A binder at this site had to cover a small nonpolar patch set among charged side chains, many of them acidic, without stranding a charge or pressing like charges together. The target was a PemK/MazF family toxin from a type II toxin-antitoxin system in the Terrabacteria group, and the binder was a helical miniprotein of 89 residues.

Target: MSQLLRGRIYRALPAGFDVDHYFVVVSNNARNRALPSVLAVRLTTRPKPVLSSIVEIPPDEVLSGRAVCDDVYELWDDEVRQDVGALSPATIRAIGEGLQAALGL

Starting binder: NIERIRRLGINALNALVRALKTGTIEDIKKAIEELKKLYSPLEEVADKEGVEAADELIRKAQVPFSRQQLRRIIHALQKKLKALEAAAQ

A model of the two together, with the target as the first chain:
């Protein structure tokens, strides 16, 4: 059972990666408490095409950049290096809309 | 570079099979190394060209793993390695 929370940004080194990256947990907290892993999307500052599934994170958040909702990662607590902080409710909602766009919902 | 990815896939599969058969620290470390060599270029394609492009490369190169399967396998091997190293002290 994971201790990670929806809407928070974590710096992590997931299996397969050689450097830390930032992730926003997007799975609901009931699922997070019941399972050993969470679902997250990667944050990047790399240029990306303008798509509804790639969500801009405003500069007044704890970390800014782009949430790539097209590529959902599984993340375990033992891969997490730092709890960076929570996103605002508005940004969490925007990421939810990005996930709906990625899935065609 | 389909041929390079195909070769990395073969190497990773062979190293994984050996690690599962022997269970030794050395073979598990080798399997992790080879799986990461395969994973890194696939993740780069996904990041730069999108998930669909990475999936197509996996298919064309006949890689027997998805990106998510690779991460799950590497994670499981890393946990096993930690347990074995702790037991060896």
């Amino acid at each position: 059972m994971s201790q990670l929370l929806r809407g928070r940004i974590y710096r992590a080194l997931p299996a397969g990666f050689d450097v830390d990256h930032y992730f926003v947990v997007v799975s609901n907290n009931a699922r997070n408490r019941a399972l050993p892993s969470v679902l997250a999307v990667r944050l990047t500052t790399r240029p990306k095409p303008v798509l509804s599934s790639i969500v801009e994170i405003p500069p007044d958040e704890v970390l800014s950049g782009r949430a790539v909702c097209d590529d959902v990662y599984e993340l375990w607590d033992d891969e997490v290096r730092q709890d960076v902080g929570a996103l605002s409710p508005a940004t969490i909602r925007a990421i939810g809309e990005g996930l709906q766009a990625a899935l065609g919902l | 570079n389909i041929e390079r990815i195909r070769r990395l896939g073969i190497n990773a599969l062979n190293a994984l099979v050996r690690a599962l058969k022997t269970g030794t620290i050395e073979d598990i470390k080798k399997a992790i190394e080879e799986l990461k060599k395969l994973y890194s270029p696939l993740e780069e394609v996904a990041d730069k060209e999108g998930v669909e492009a990475a999936d197509e490369l996996i298919r064309k190169a006949q890689v027997p793993f998805s990106r998510q399967q690779l991460r799950r396998i590497i994670h499981a091997l890393q946990k096993k390695l930690k347990a074995l190293e702790a037991a060896a002290q």

Nothing was measured in a lab; the structures and the effect of every edit came from computation. Each trial was made on the best design so far, called the reference, and compared with it.

## Trial 1: Position 44

The first edit was aspartate in place of Glu44, a residue on the binder's second helix with no lasting target contact. It was predicted to be neutral. Asp44 made no lasting contact either, so shortening the acid probably mattered little. The starting design remained the reference.

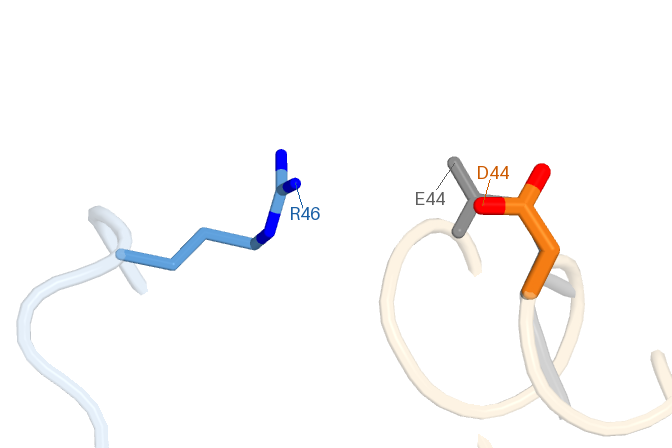
Aspartate in place of Glu44 near target Arg46, with the old side chain gray, the new one orange and target residues blue. Dashes in these pictures mark polar contacts in a single prediction; a bond that most other predictions lack is treated as absent in the text.

## Trial 2: Position 39

Phenylalanine went in place of Tyr39, which lay against Gly16 and Phe17 in a target loop. Predicted affinity rose, and this became the reference. Phe39 kept the same packing, while binder Arg71, on the fourth helix, left target Tyr73 to form hydrogen bonds with the backbone of target Ala15 and Glu74 and a salt bridge with Glu79. Removing the hydroxyl may have suited the nonpolar patch and let that arginine settle.

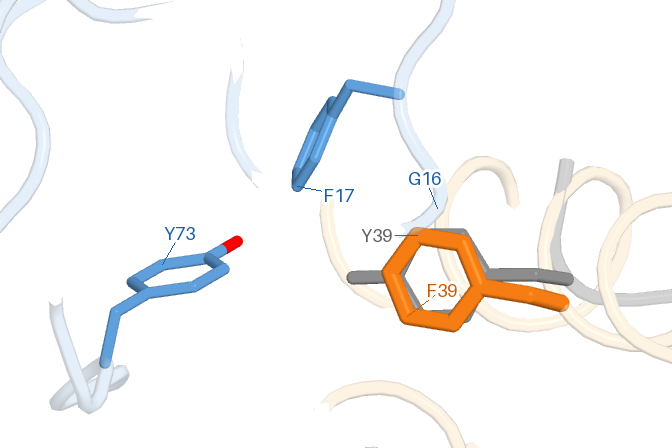
Phenylalanine in place of Tyr39, with target Gly16, Phe17 and Tyr73.

## Trial 3: Position 43

Binder Glu43 touched target Phe17, hydrogen-bonded to Tyr73 and paired with Arg42, though it also sat near acidic Asp71. With methionine in place of Glu43, computed binding went down. Met43 packed against both aromatic rings but lost the polar bonds, suggesting that nonpolar contact alone was not enough here.

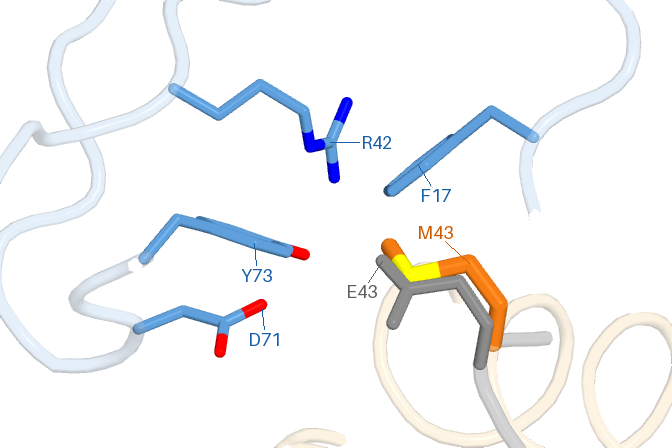
Methionine in place of Glu43, with target Phe17, Arg42, Asp71 and Tyr73.

## Trial 4: Positions 51 and 71

This trial put histidine in place of Val51, which rested on target Asp71 from the third helix, and alanine in place of Arg71, which bound target Ala15, Glu74 and Glu79. The variant was expected to be a much weaker binder. His51 reached target Asp70 as well as Asp71, but Ala71 only grazed Ala15. Losing the arginine's bonds was a likely cause, though the edits were not separated.

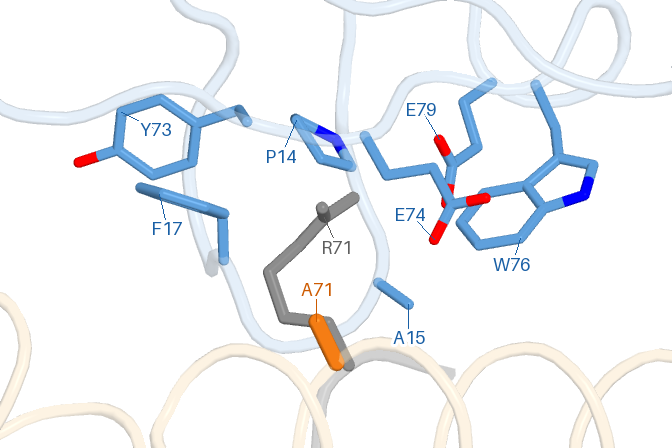
Alanine in place of Arg71, with target Pro14, Ala15, Phe17, Tyr73, Glu74, Trp76 and Glu79.

## Trial 5: Position 80

Glutamine went in place of Lys80, on the fourth helix and without a persistent target contact. Computed binding was essentially unchanged, and the edit was not kept. Gln80 also stayed clear of the target, so the charge there seemed dispensable.

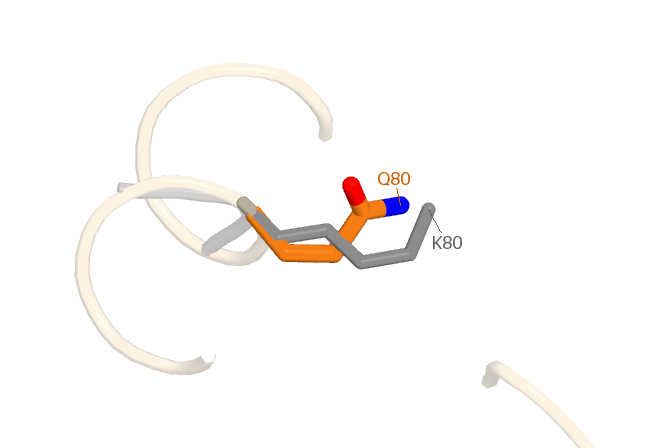
Glutamine in place of Lys80, with no target residue near enough to draw.

## Trial 6: Position 71

Next came isoleucine in place of Arg71, the binder's link to target Glu79 and the backbone of Ala15 and Glu74. Predicted affinity fell sharply. Ile71 leaned on target Tyr73, and binder His75 lost its hold on target Asp78. A branched hydrocarbon offers neither hydrogen bond donors nor charge, which this spot apparently needed.

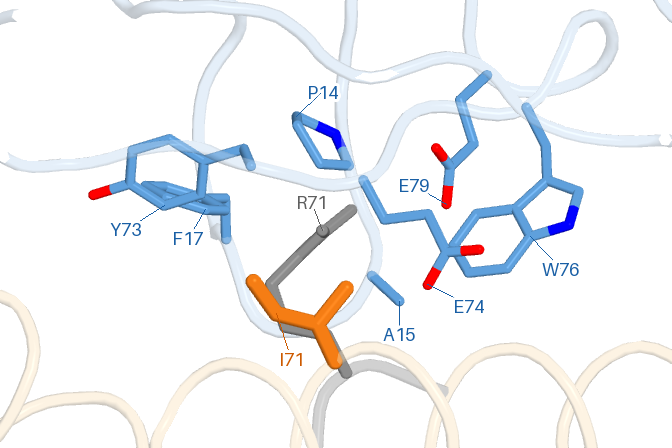
Isoleucine in place of Arg71, with target Pro14, Ala15, Phe17, Tyr73, Glu74, Trp76 and Glu79.

## Trial 7: Positions 39 and 72

Valine in place of Phe39, which covered target Gly16 and Phe17, came with histidine in place of Arg72, which paired with target Glu74 and touched Trp76. Together they were predicted to be strongly deleterious. Val39 reached only Gly16, and His72 kept Trp76 but traded the salt bridge for a hydrogen bond. Binder Lys36 and Glu43 also lost their salt bridges. Either shorter side chain could have loosened the fit.

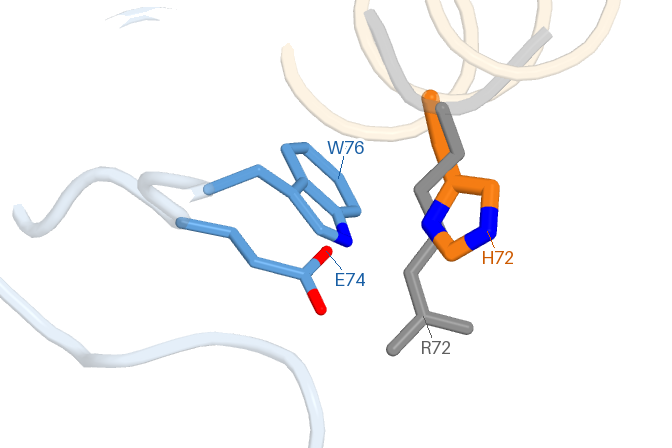
Histidine in place of Arg72, with target Glu74 and Trp76.

## Trial 8: Positions 51 and 68

The edits were arginine in place of Val51, which touched target Asp71, and glutamate in place of Gln68, which brushed target Val72, Tyr73 and Glu74. The pair was predicted to diminish binding. Arg51 gained a salt bridge to Asp71, but Glu68 brought a negative charge near that same aspartate, and repulsion may have outweighed the gain.

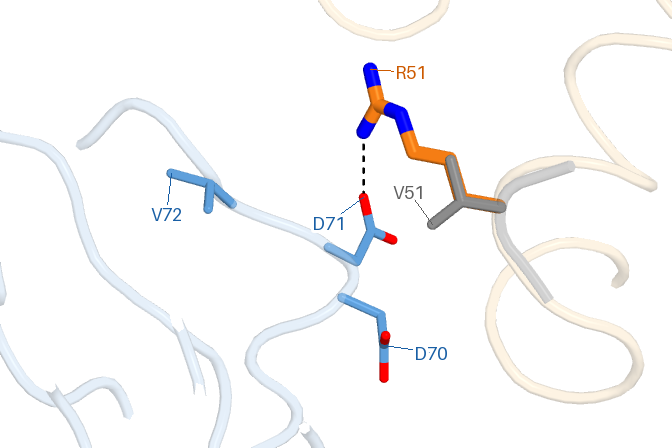
Arginine in place of Val51, with target Asp70, Asp71 and Val72.

## Trial 9: Position 43

Arginine in place of Glu43 reversed the charge of a residue contacting target Phe17, Arg42 and Tyr73 near Asp71. Computed binding went down. Arg43 kept only Phe17 and formed no bridge to Asp71. Like methionine, it gave up the bonds to Tyr73 and Arg42, a plausible shared cause.

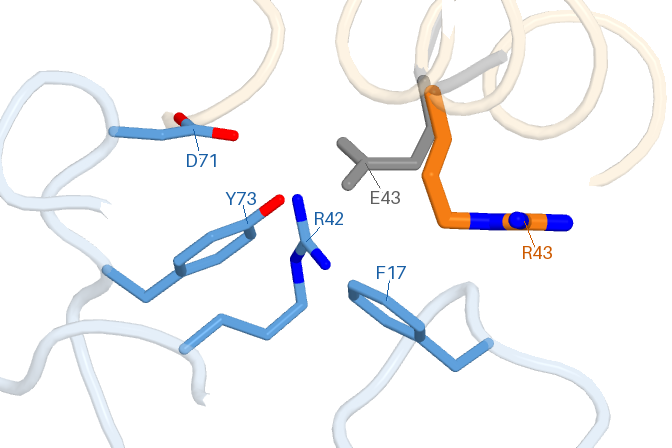
Arginine in place of Glu43, with target Phe17, Arg42, Asp71 and Tyr73.

## Trial 10: Positions 39 and 48

Tyrosine returned in place of Phe39, over target Gly16 and Phe17, alongside leucine in place of binder Lys48, whose positive charge lay near target Arg46. A weaker binder was expected. Leu48 packed against Arg46 and Tyr39 retained the loop contacts, but binder Arg71 abandoned its polar partners for target Tyr73. That mirrored trial 2 and pointed toward the hydroxyl, although leucine's share was unknown.

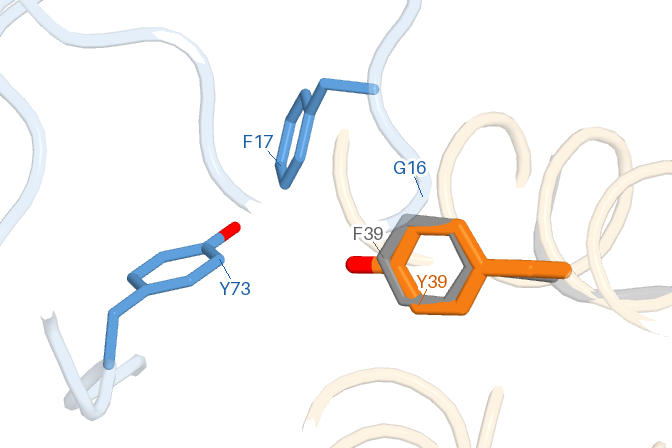
Tyrosine in place of Phe39, with target Gly16, Phe17 and Tyr73.

## Trial 11: Positions 39 and 75

Tryptophan went in place of Phe39, on target Gly16 and Phe17, and leucine in place of His75, which touched target Trp76, Asp78 and Glu79 and hydrogen-bonded to Asp78. Predicted affinity dropped steeply. The binder could not be placed reliably, so its new contacts were unknown. An oversized ring or a hydrocarbon facing acids might have been responsible.

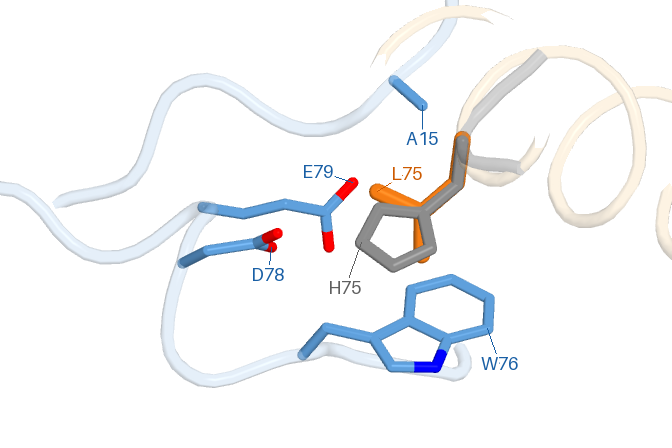
Leucine in place of His75, overlaid on the reference pose, with target Ala15, Trp76, Asp78 and Glu79.

## Trial 12: Positions 36 and 40

This trial combined tryptophan in place of Lys36, which touched target Gly16 and paired with Asp18, and leucine in place of Ser40, which skimmed Gly16. The combination was predicted to be deleterious. Trp36 hydrogen-bonded to the Gly16 backbone, Leu40 met target Phe17, and both packed against Asp18. Crowding that acid while removing its salt bridge perhaps cost more than the packing gained.

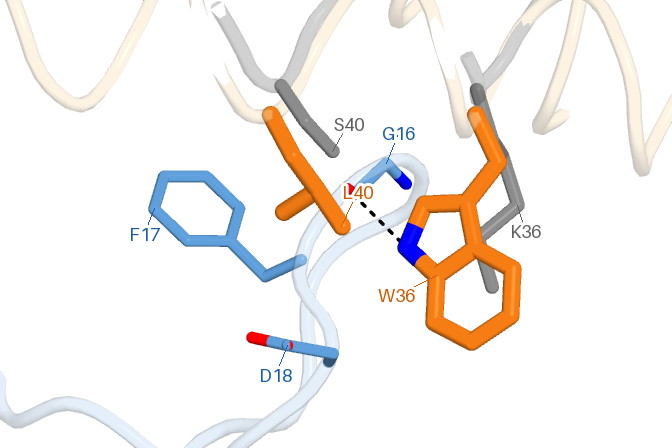
Tryptophan in place of Lys36 and leucine in place of Ser40, with target Gly16, Phe17 and Asp18.

## Trial 13: Positions 51 and 75

Histidine in place of Val51, beside target Asp71, was paired with leucine in place of His75, which lay against target Trp76, Asp78 and Glu79. Computed binding went far down, and no dependable binding arrangement emerged. Leu75 was shared with trial 11, hinting that the histidine mattered, but His51 had also appeared in a much weaker prediction.

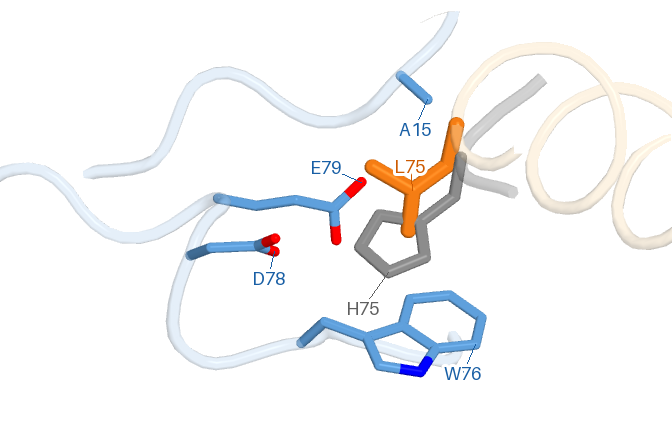
Leucine in place of His75, with target Ala15, Trp76, Asp78 and Glu79.

## Trial 14: Position 68

The only edit was glutamate in place of Gln68, which lightly touched target Val72, Tyr73 and Glu74. It was predicted to diminish binding greatly. Glu68 sat near target Glu74, and binder Arg71 lost its backbone bonds and salt bridge. Repulsion probably disturbed that network. The milder loss in trial 8 suggested that Arg51 had partly compensated.

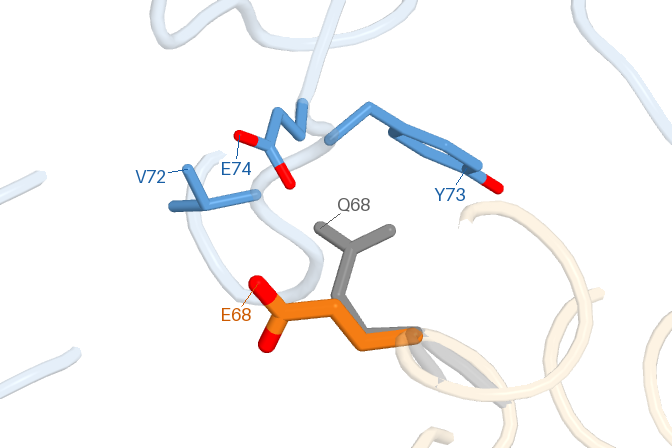
Glutamate in place of Gln68, with target Val72, Tyr73 and Glu74.

## Trial 15: Positions 43 and 51

Glutamine went in place of Glu43, which contacted target Phe17, Arg42 and Tyr73 near Asp71, and proline in place of Val51, which rested on Asp71. The pair was predicted to boost binding and became the reference.

Gln43 gave up the Arg42 salt bridge and the repulsion with Asp71, yet kept Phe17 and the Tyr73 hydrogen bond that methionine and arginine had lacked. That bond therefore looked more important than the charge. Pro51 packed against target Asp70 and Asp71 and may have steadied the start of the third helix. Neither edit could be credited alone.

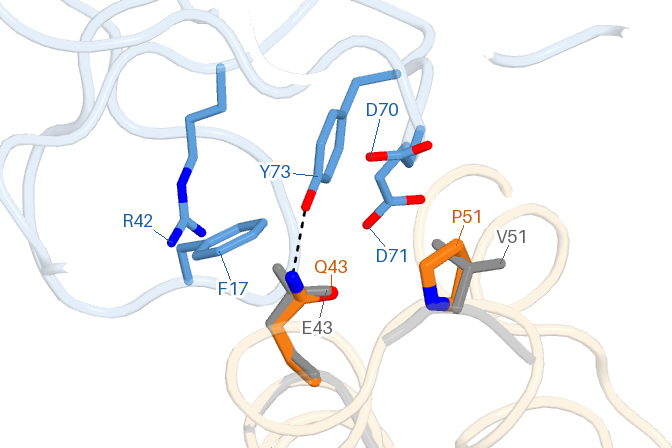
Glutamine in place of Glu43 and proline in place of Val51, with target Phe17, Arg42, Asp70, Asp71 and Tyr73.

## Trial 16: Positions 71 and 74

Valine in place of Arg71, the partner of target Ala15, Glu74 and Glu79, accompanied tyrosine in place of Ile74, which touched target Ala15. The result was expected to be a far weaker binder, and its position on the target was uncertain. Losing arginine fitted the earlier pattern, though the bulky tyrosine could also have interfered.

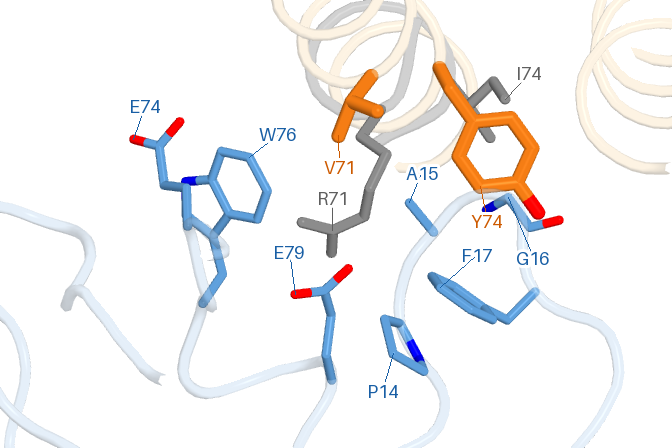
Valine in place of Arg71 and tyrosine in place of Ile74, overlaid on the reference pose, with target Pro14, Ala15, Gly16, Phe17, Glu74, Trp76 and Glu79.

## Trial 17: Positions 67 and 74

Tyrosine went in place of Arg67, which formed a salt bridge with target Asp71, and alanine in place of Ile74, next to target Ala15. Predicted affinity fell heavily. No trustworthy pose was available to explain it, so the missing charge and the reduced nonpolar surface both remained suspects.

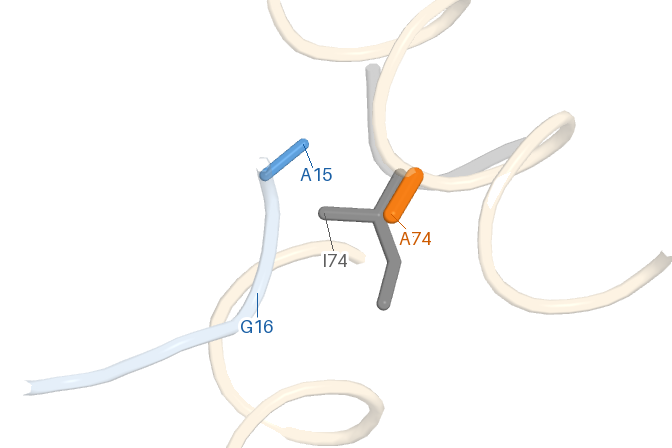
Alanine in place of Ile74, with target Ala15 and Gly16.

## Trial 18: Position 71

Methionine in place of Arg71 altered the residue bonded to target Ala15, Glu74 and Glu79. Computed binding went down. Met71 packed against target Phe17 and Tyr73, which may have softened the loss, but it replaced none of arginine's polar bonds.

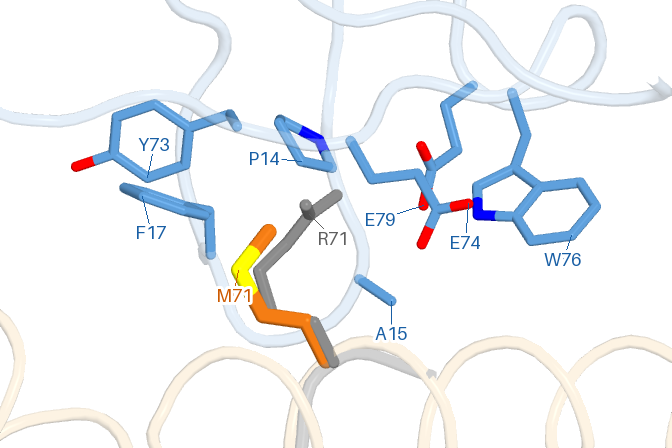
Methionine in place of Arg71, with target Pro14, Ala15, Phe17, Tyr73, Glu74, Trp76 and Glu79.

## The final design

The best design came from trial 15 and carried phenylalanine in place of Tyr39, glutamine in place of Glu43 and proline in place of Val51. It was expected to be a much stronger binder than the start, and its interface was modelled with confidence.

Final binder: NIERIRRLGINALNALVRALKTGTIEDIKKAIEELKKLFSPLQEVADKEGPEAADELIRKAQVPFSRQQLRRIIHALQKKLKALEAAAQ

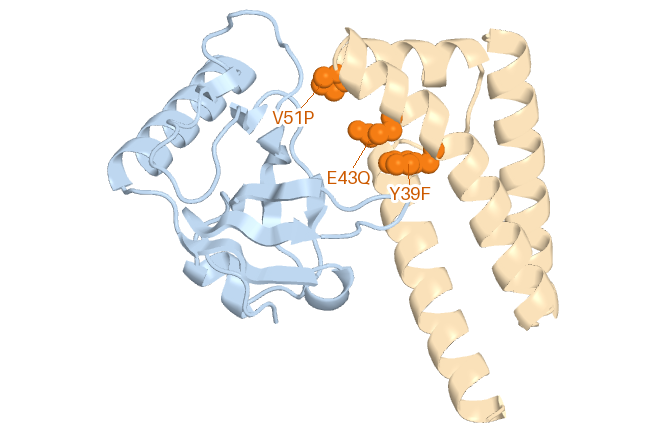
The final complex, with the target pale blue, the binder pale orange and side chains differing from the start as orange spheres.

The predictions most clearly favored arginine at binder position 71, bonding to the backbone of target Ala15 and Glu74 and pairing with Glu79. They preferred phenylalanine to tyrosine at 39, over target Gly16 and Phe17. At 43 they favored a hydrogen bond to target Tyr73, with glutamine doing best when accompanied by proline at 51, against target Asp70 and Asp71.

Support for the other binder contacts came only from combined edits. It favored keeping Lys36, Arg67 and Arg72 opposite target Asp18, Asp71 and Glu74, respectively, with Ile74 on target Ala15 and His75 bonded to target Asp78. Binder Asp47 paired with target Arg42 but was never varied, while positions 44 and 80 tolerated the edits tried.

The predictions argued against an acid at binder position 68 and against trading polar bonds for nonpolar packing at 43 or 71. Overall, they favored a binder that covered the exposed Phe17 loop with a plain aromatic ring and met the surrounding acids with positive charges and hydrogen bond donors.